Student: Our target is Spx, a transcriptional regulator from Bacillales, and the chain shown may be only one domain of it.
Target: MLKLYIKPGCTSCRKAKKWLEANGIAFVERNIFTKSLTLSEIMEIFRLTDNGTDDVISMRSRVAKNKIADMNQLSLKELYNFIQENPSILKSPIIHDEKRLMVGYNEHQIRRFIPKSVRLLYLHEAQKII
The binder is a nanobody, a single-domain antibody fragment.
Starting binder: EVQLQASGGGLVQPGGSLRLSCAASGIILSDLLTSWYRQAPGKQREVVATIDTDGNPYYQDSVEGRFTISRDMAKNTVYLQMNSLKPEDTAVYFCNAVDAEDGADDYWGQGTQVTVSS

Co-folded model of the target and the binder:
Amino acid sequence: MLKLYIKPGCTSCRKAKKWLEANGIAFVERNIFTKSLTLSEIMEIFRLTDNGTDDVISMRSRVAKNKIADMNQLSLKELYNFIQENPSILKSPIIHDEKRLMVGYNEHQIRRFIPKSVRLLYLHEAQKII
Amino acid sequence: EVQLQASGGGLVQPGGSLRLSCAASGIILSDLLTSWYRQAPGKQREVVATIDTDGNPYYQDSVEGRFTISRDMAKNTVYLQMNSLKPEDTAVYFCNAVDAEDGADDYWGQGTQVTVSS
């Protein structure tokens, strides 16, 4: 199941949501400002990163910048707790399934989430119209 | 210089009401995602209520129906009306303003203490 993590008022989040809906892709929307992220949610996101915090933490965030020296010294538990207390430091949107992670909206990368069954259906429908 | 000034805390009995205020200088709150957080003793800080740039409110389940977030654009101020207060609402309350897209403008106020005690 595809998960879409969003911040309210985020333009890139709205683009991602609209794209998934337009392509008939099922997803679970998770607003990170209605309930604190769980440790399990954060661990799942980090498991799918290539470069850990660099992939998902916004260094444009003032909170993240001020913490940067300490971040390299935090245990994983301390890092995850910091994210739980400061969800604003996460890049958005965050989209993942069991294997793939996309951070931010990129119209090329988001296509990786189109299921093969859906792509085959589109191909079949296009062949009928010929 | 950017400042967020949280105020309005106090001691109230269960079932009472308080109104928190977060006044900003050096930034325009209506351009930002504005939230109230709280931290109870020995607990992690948690988001309680958020108002987005379009004025749409969002609430944690435990406060929905009891708390109301609002803003006054002319006063550059965000409010949290807290009704039907419970002992478990006892915490230091903080306001936060952030750019929802990338977190670039990410500011915190000092806390205001809310104590609900019979």
Where does the binder sit on the target?

Tutor: On a surface built from several separate stretches of the target. One runs from K7 to R14, another from N31 to S36, a third from S58 to V63, and the last from N81 to S88. Numbers simply count along each chain, so they differ from antibody schemes. In the starting model, binder CDR1 and CDR2 meet target P8, F33 and T34. CDR3 reaches target G9 to S12, S58 to V63 and S88, while framework residues Q44 and R45 hydrogen-bond around target N81 to N86. Nothing here was measured in a lab: the structures are modelled, and each effect is judged by how a structure prediction model scores the interface.

Student: Let's begin with a double edit, T50F in CDR2 and D106Y in CDR3. What happens?

Tutor: Predicted affinity is much lower, so the start remains the working design. T50 rests on target F33, and D106 hydrogen-bonds to target S61 and S88 while touching V63. With both edits the model gives no trustworthy pose. Tyrosine lacks the acid's charge, which may matter at 106, but the pair can't be separated.

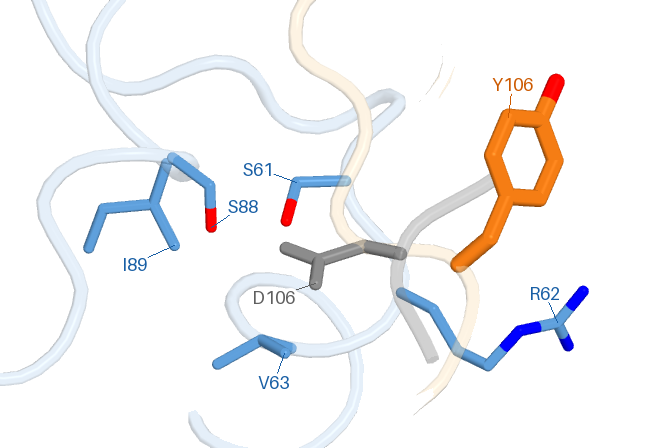
D106Y laid onto the earlier design's pose, with the old side chain gray, the new one orange and target residues S61, R62, V63 and S88 among those in blue. In every panel, a dashed line is a polar contact in that particular model; the discussion ignores those that don't recur across predictions.

Student: What about Y58K, in CDR2?

Tutor: Computed binding goes down sharply, and the edit is dropped. Y58 lies against target P8 and T34; with K58 the placement can't be relied on. Lysine swaps an aromatic ring for a flexible charged chain, probably a poor match for a proline.

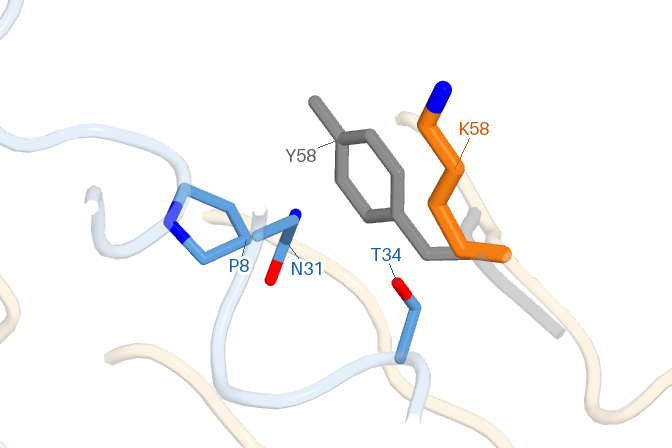
Y58K beside target residues P8, N31 and T34.

Student: Next come three edits together: L33I in CDR1, plus G103A and D106E in CDR3.

Tutor: This design scores above the start and becomes the working design. I33 keeps the contacts of L33 with target P8 and F33. G103 only grazed the target, whereas A103 rests on S61. E106 keeps a hydrogen bond to S88 and gains one from its backbone to R62, but gives up D106's contacts with S61 and V63. Nearby, E101 trades its bonds to target S12 for contact with C10 and a bond to the T11 side chain. D106E keeps the acid, which may help, though the credit belongs to the trio.

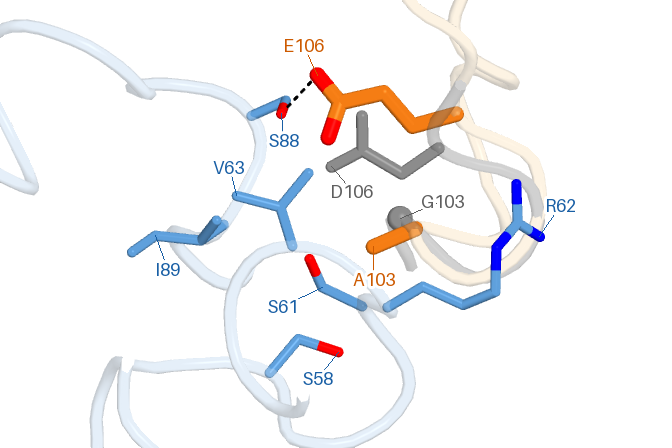
D106E and G103A near target residues S58, S61, R62, V63 and S88.

Student: And T53S, in CDR2?

Tutor: It is expected to help, so S53 is carried forward. The contacts don't say why: T53 only brushed target G9, and S53 has no lasting contact at all.

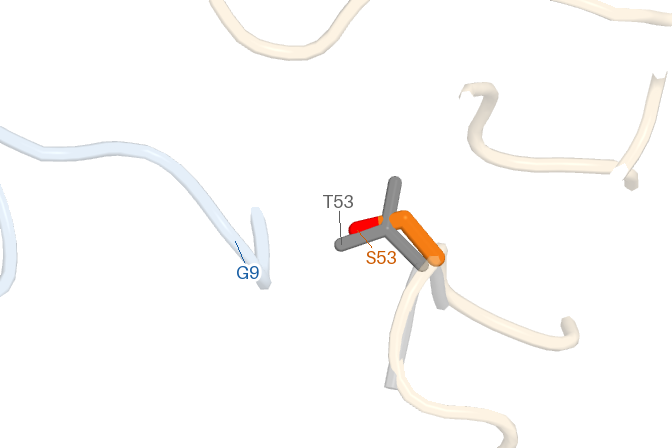
T53S near target residue G9.

Student: Now three CDR3 edits at once: E101D, A103G and D105L.

Tutor: The result scores far below the working design, which stays put. E101 touches target C10 and T11 and hydrogen-bonds to T11, through both its side chain and its backbone. A103 sits on S61, and D105 touches nothing steadily. No dependable pose comes back for the triple edit. Aspartate keeps the charge but is shorter, so it may not reach as well; still, the three edits are tangled together.

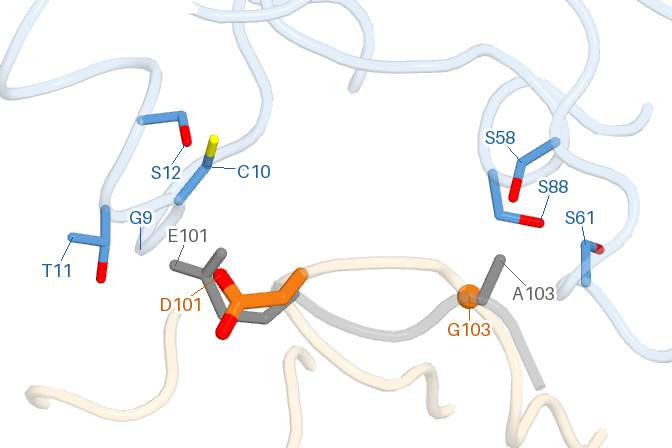
E101D and A103G near target residues C10, T11, S12 and S61.

Student: How does another CDR3 trio do: A100M, A104D and E106I?

Tutor: Badly, by prediction: affinity falls a long way, and none of the three is kept. A100 nestles on target G9 and C10. A104 lies on R60 and makes backbone hydrogen bonds to R60 and R62, while E106 bonds to S88. The model can't place the new loop with any certainty. Isoleucine can't replace the hydrogen bond of E106's side chain, which is one plausible cost among three edits.

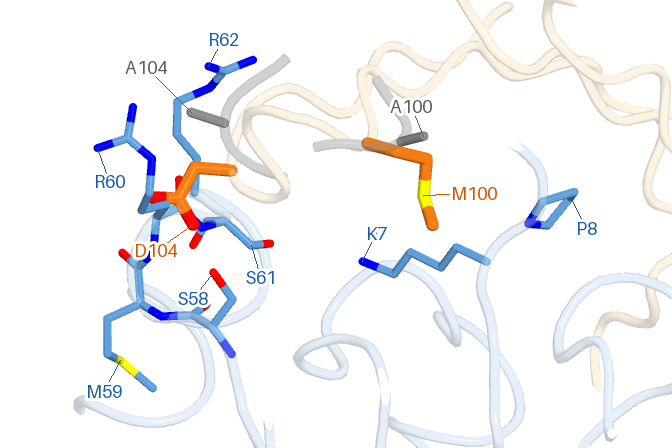
A100M and A104D laid onto the earlier design's pose, near target residues P8, R60, S61 and R62.

Student: Then D52S, in CDR2.

Tutor: Computed binding goes up, and S52 joins the working design. Both D52 and S52 rest on target P8, so the contact itself survives, while A104's backbone bond with R60 disappears. Perhaps a small, uncharged side chain simply suits a proline better than a charged one.

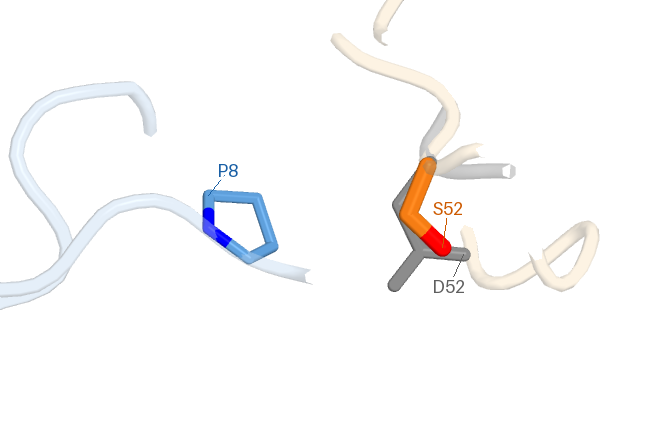
D52S against target residue P8.

Student: Next, V98S and D105L, both in CDR3.

Tutor: The pair is predicted to bind better, and both edits are carried forward. The contacts explain little. V98 sat on target S88, whereas S98 only skims F33 and S88, and neither D105 nor L105 holds a steady contact. A103 does now reach R60 as well as S61. Which edit helps, or whether both do, is left open.

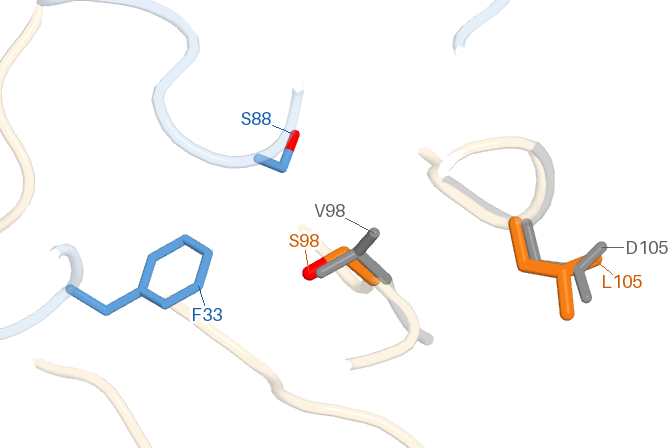
V98S and D105L near target residues F33 and S88.

Student: What does A103G do on its own?

Tutor: It is expected to hurt badly, so A103 stays. A103 rests on target R60 and S61; G103 merely grazes them and their neighbours. The loop also loses A104's backbone bond to R62, and the framework loses bonds to T34 and E85. Y58 regains T34 and E106 touches V63, but that doesn't rescue the score. Glycine has no side chain to fill the spot, the likeliest reason. This is a clean single edit, so it speaks for alanine at 103.

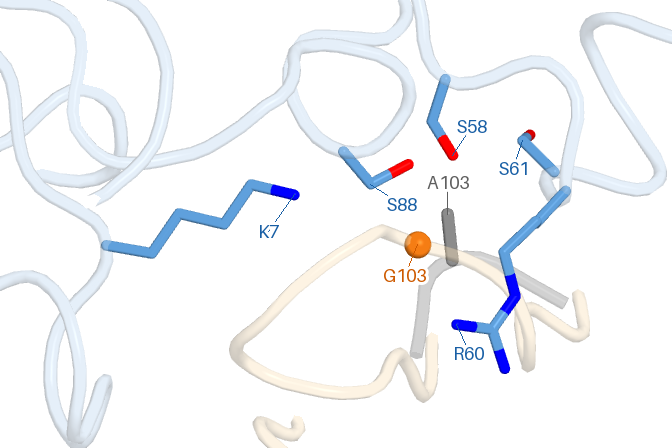
A103G near target residues K7, S58, R60, S61 and S88.

Student: And D102S, right next door?

Tutor: Predicted affinity is far lower, and D102 is retained. D102 forms a salt bridge with target R60, while S102 scarcely meets it. Contacts with F33 from I33 and T50 vanish too. A neutral serine can't form a salt bridge, which probably accounts for much of the drop.

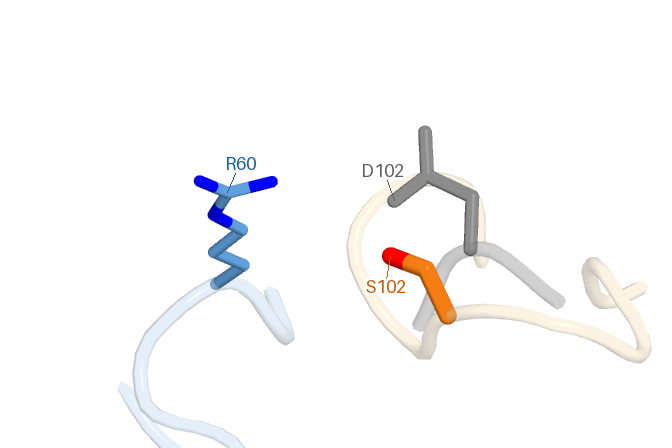
D102S facing target residue R60.

Student: Now D54E in CDR2, combined with A100G and A103D in CDR3.

Tutor: The combination falls far short of the working design, which is unchanged. D54 only brushes target R14, A100 sits on G9 and C10, and A103 on R60 and S61. No reliable pose emerges. A100G strips away a side chain that was in contact, a possible cause, but the edits can't be told apart.

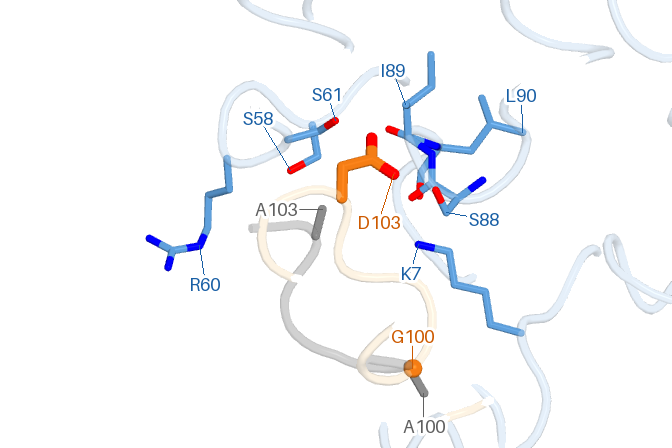
A103D and A100G laid onto the earlier design's pose, near target residues S58, R60, S61 and S88.

Student: What if I33 becomes valine, I33V?

Tutor: Computed binding drops steeply, and I33 stays. Surprisingly, V33 still touches the same target residues, P8 and F33. The visible losses lie elsewhere: R45 no longer rests on E85 or makes its backbone bond there, and A103 slips off R60. Valine is slightly smaller, so it may fill the space less well, but the contacts at 33 don't prove that.

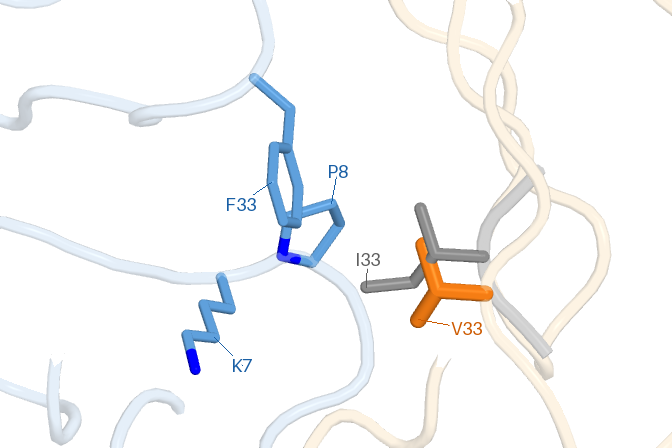
I33V near target residues K7, P8 and F33.

Student: Next: I33L, A103N and A104G together.

Tutor: This one also scores far below, and nothing is adopted. I33L restores the starting leucine against target P8 and F33. A103N and A104G alter the stretch lying on R60 and S61, where A104's backbone also bonds to R62. The modelled pose can't be trusted. Asparagine is bulkier and more polar than alanine, which may not suit 103, yet no single edit can be blamed.

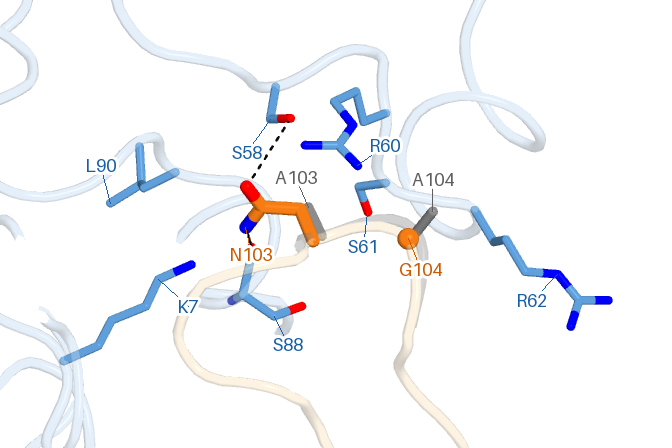
A103N and A104G near target residues S58, R60, S61, R62 and S88.

Student: And A104V alone?

Tutor: It is expected to hurt a great deal, so A104 remains. V104 still lies on target R60, but the backbone bond to R62 is gone, and A103 loses R60. D54 gains a salt bridge with R14, evidently not enough to compensate. Valine's extra bulk may disturb a tight fit.

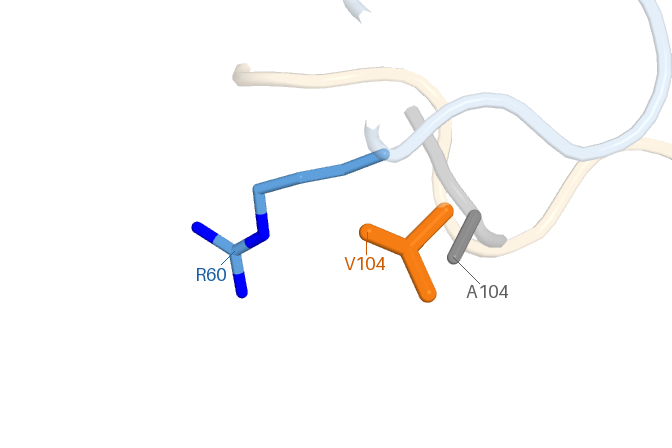
A104V against target residue R60.

Student: Let's take D54E and Y58L in CDR2 with S98P in CDR3.

Tutor: Predicted affinity collapses again, and all three are discarded. Y58 sits on target P8, while D54 and S98 make only passing contact, with R14 and with F33 and S88. The model settles on no believable pose. Leucine is greasy but not aromatic, so losing the ring may matter, although S98P could equally be at fault.

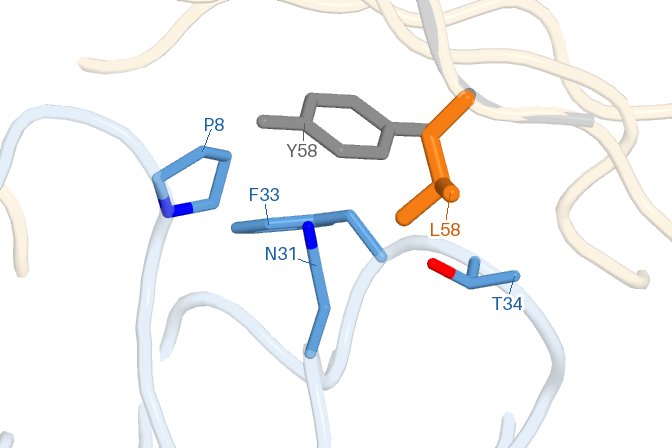
Y58L laid onto the earlier design's pose, near target residues P8, N31, F33 and T34.

Student: How about D54R, Y58R and A103M?

Tutor: Far below the working design, so it goes no further. Those positions meet target R14, P8, and R60 with S61, in that order, and the edited version has no pose worth reading. D54R sets positive charge near positive R14, a plausible penalty, but again the three edits are mixed.

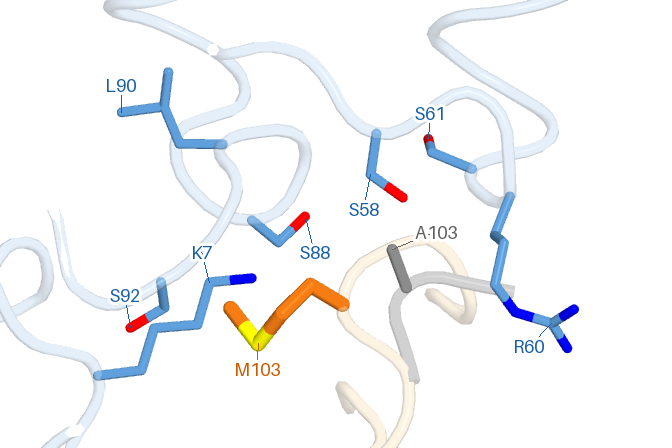
A103M laid onto the earlier design's pose, near target residues S58, R60, S61 and S88.

Student: E101R, by itself?

Tutor: Computed binding goes down heavily, and E101 is kept. E101 touches target C10 and T11 and hydrogen-bonds to T11 with its side chain. With R101 the pose is no longer dependable. The edit reverses the charge and adds length, and either could spoil this fit.

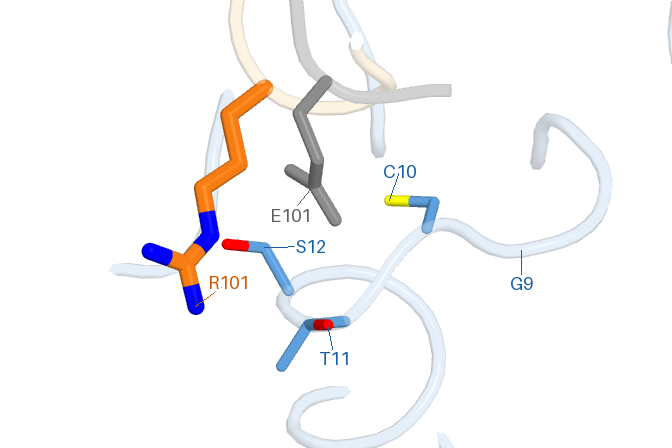
E101R near target residues G9, C10, T11 and S12.

Student: And D102A?

Tutor: It scores far below, so D102 stays. The salt bridge with target R60 is lost, and A102 only skims S58 and R60. A100 also leaves G9, and A103 leaves R60. Alanine carries no charge, so, as with D102S, the missing salt bridge is the natural suspect.

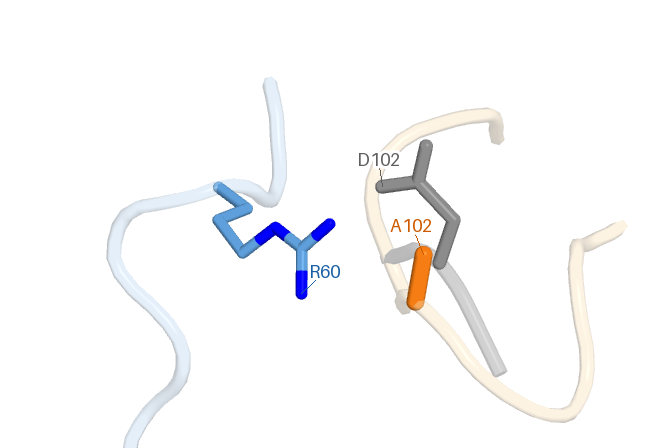
D102A facing target residue R60.

Student: So which design comes out best?

Tutor: The one carrying L33I, D52S, T53S, V98S, G103A, D105L and D106E. It is predicted to bind far better than the start, though whether it binds at all is unknown.
Final design: EVQLQASGGGLVQPGGSLRLSCAASGIILSDLITSWYRQAPGKQREVVATISSDGNPYYQDSVEGRFTISRDMAKNTVYLQMNSLKPEDTAVYFCNASDAEDAALEYWGQGTQVTVSS

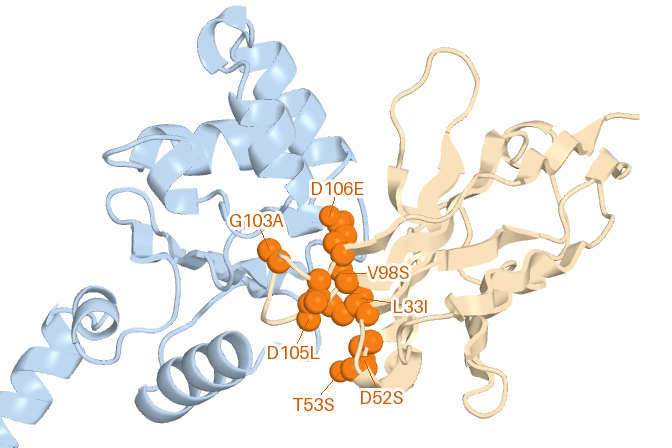
The whole final complex, with the target pale blue, the binder pale orange and the side chains that differ from the start as orange spheres.

Student: What does this target want from a binder, then?

Tutor: The predictions favor an acid at 102 to pair with target R60; both neutral replacements, tested alone, cost a lot. They favor glutamate at 101 beside T11, where arginine alone fails and aspartate fails in company. At 103 and 104 they favor alanine: glycine at 103 and valine at 104 each hurt alone, and the other swaps there fail in mixed designs. Against P8 and F33, isoleucine at 33 is preferred to valine, while its edge over leucine is less certain. Tyrosine at 58 looks valuable against P8, since lysine alone hurts, and leucine and arginine fail within combinations. Serine suits 52. An acid at 106, near S88, and a small alanine at 100, on G9 and C10, look sensible, but were only tested alongside other edits. Serine at 53 and the pair S98 and L105 help for reasons the contacts don't reveal. What to avoid, then, is losing the negative charge facing R60, or adding bulk or removing side chains where CDR3 lies close to the target.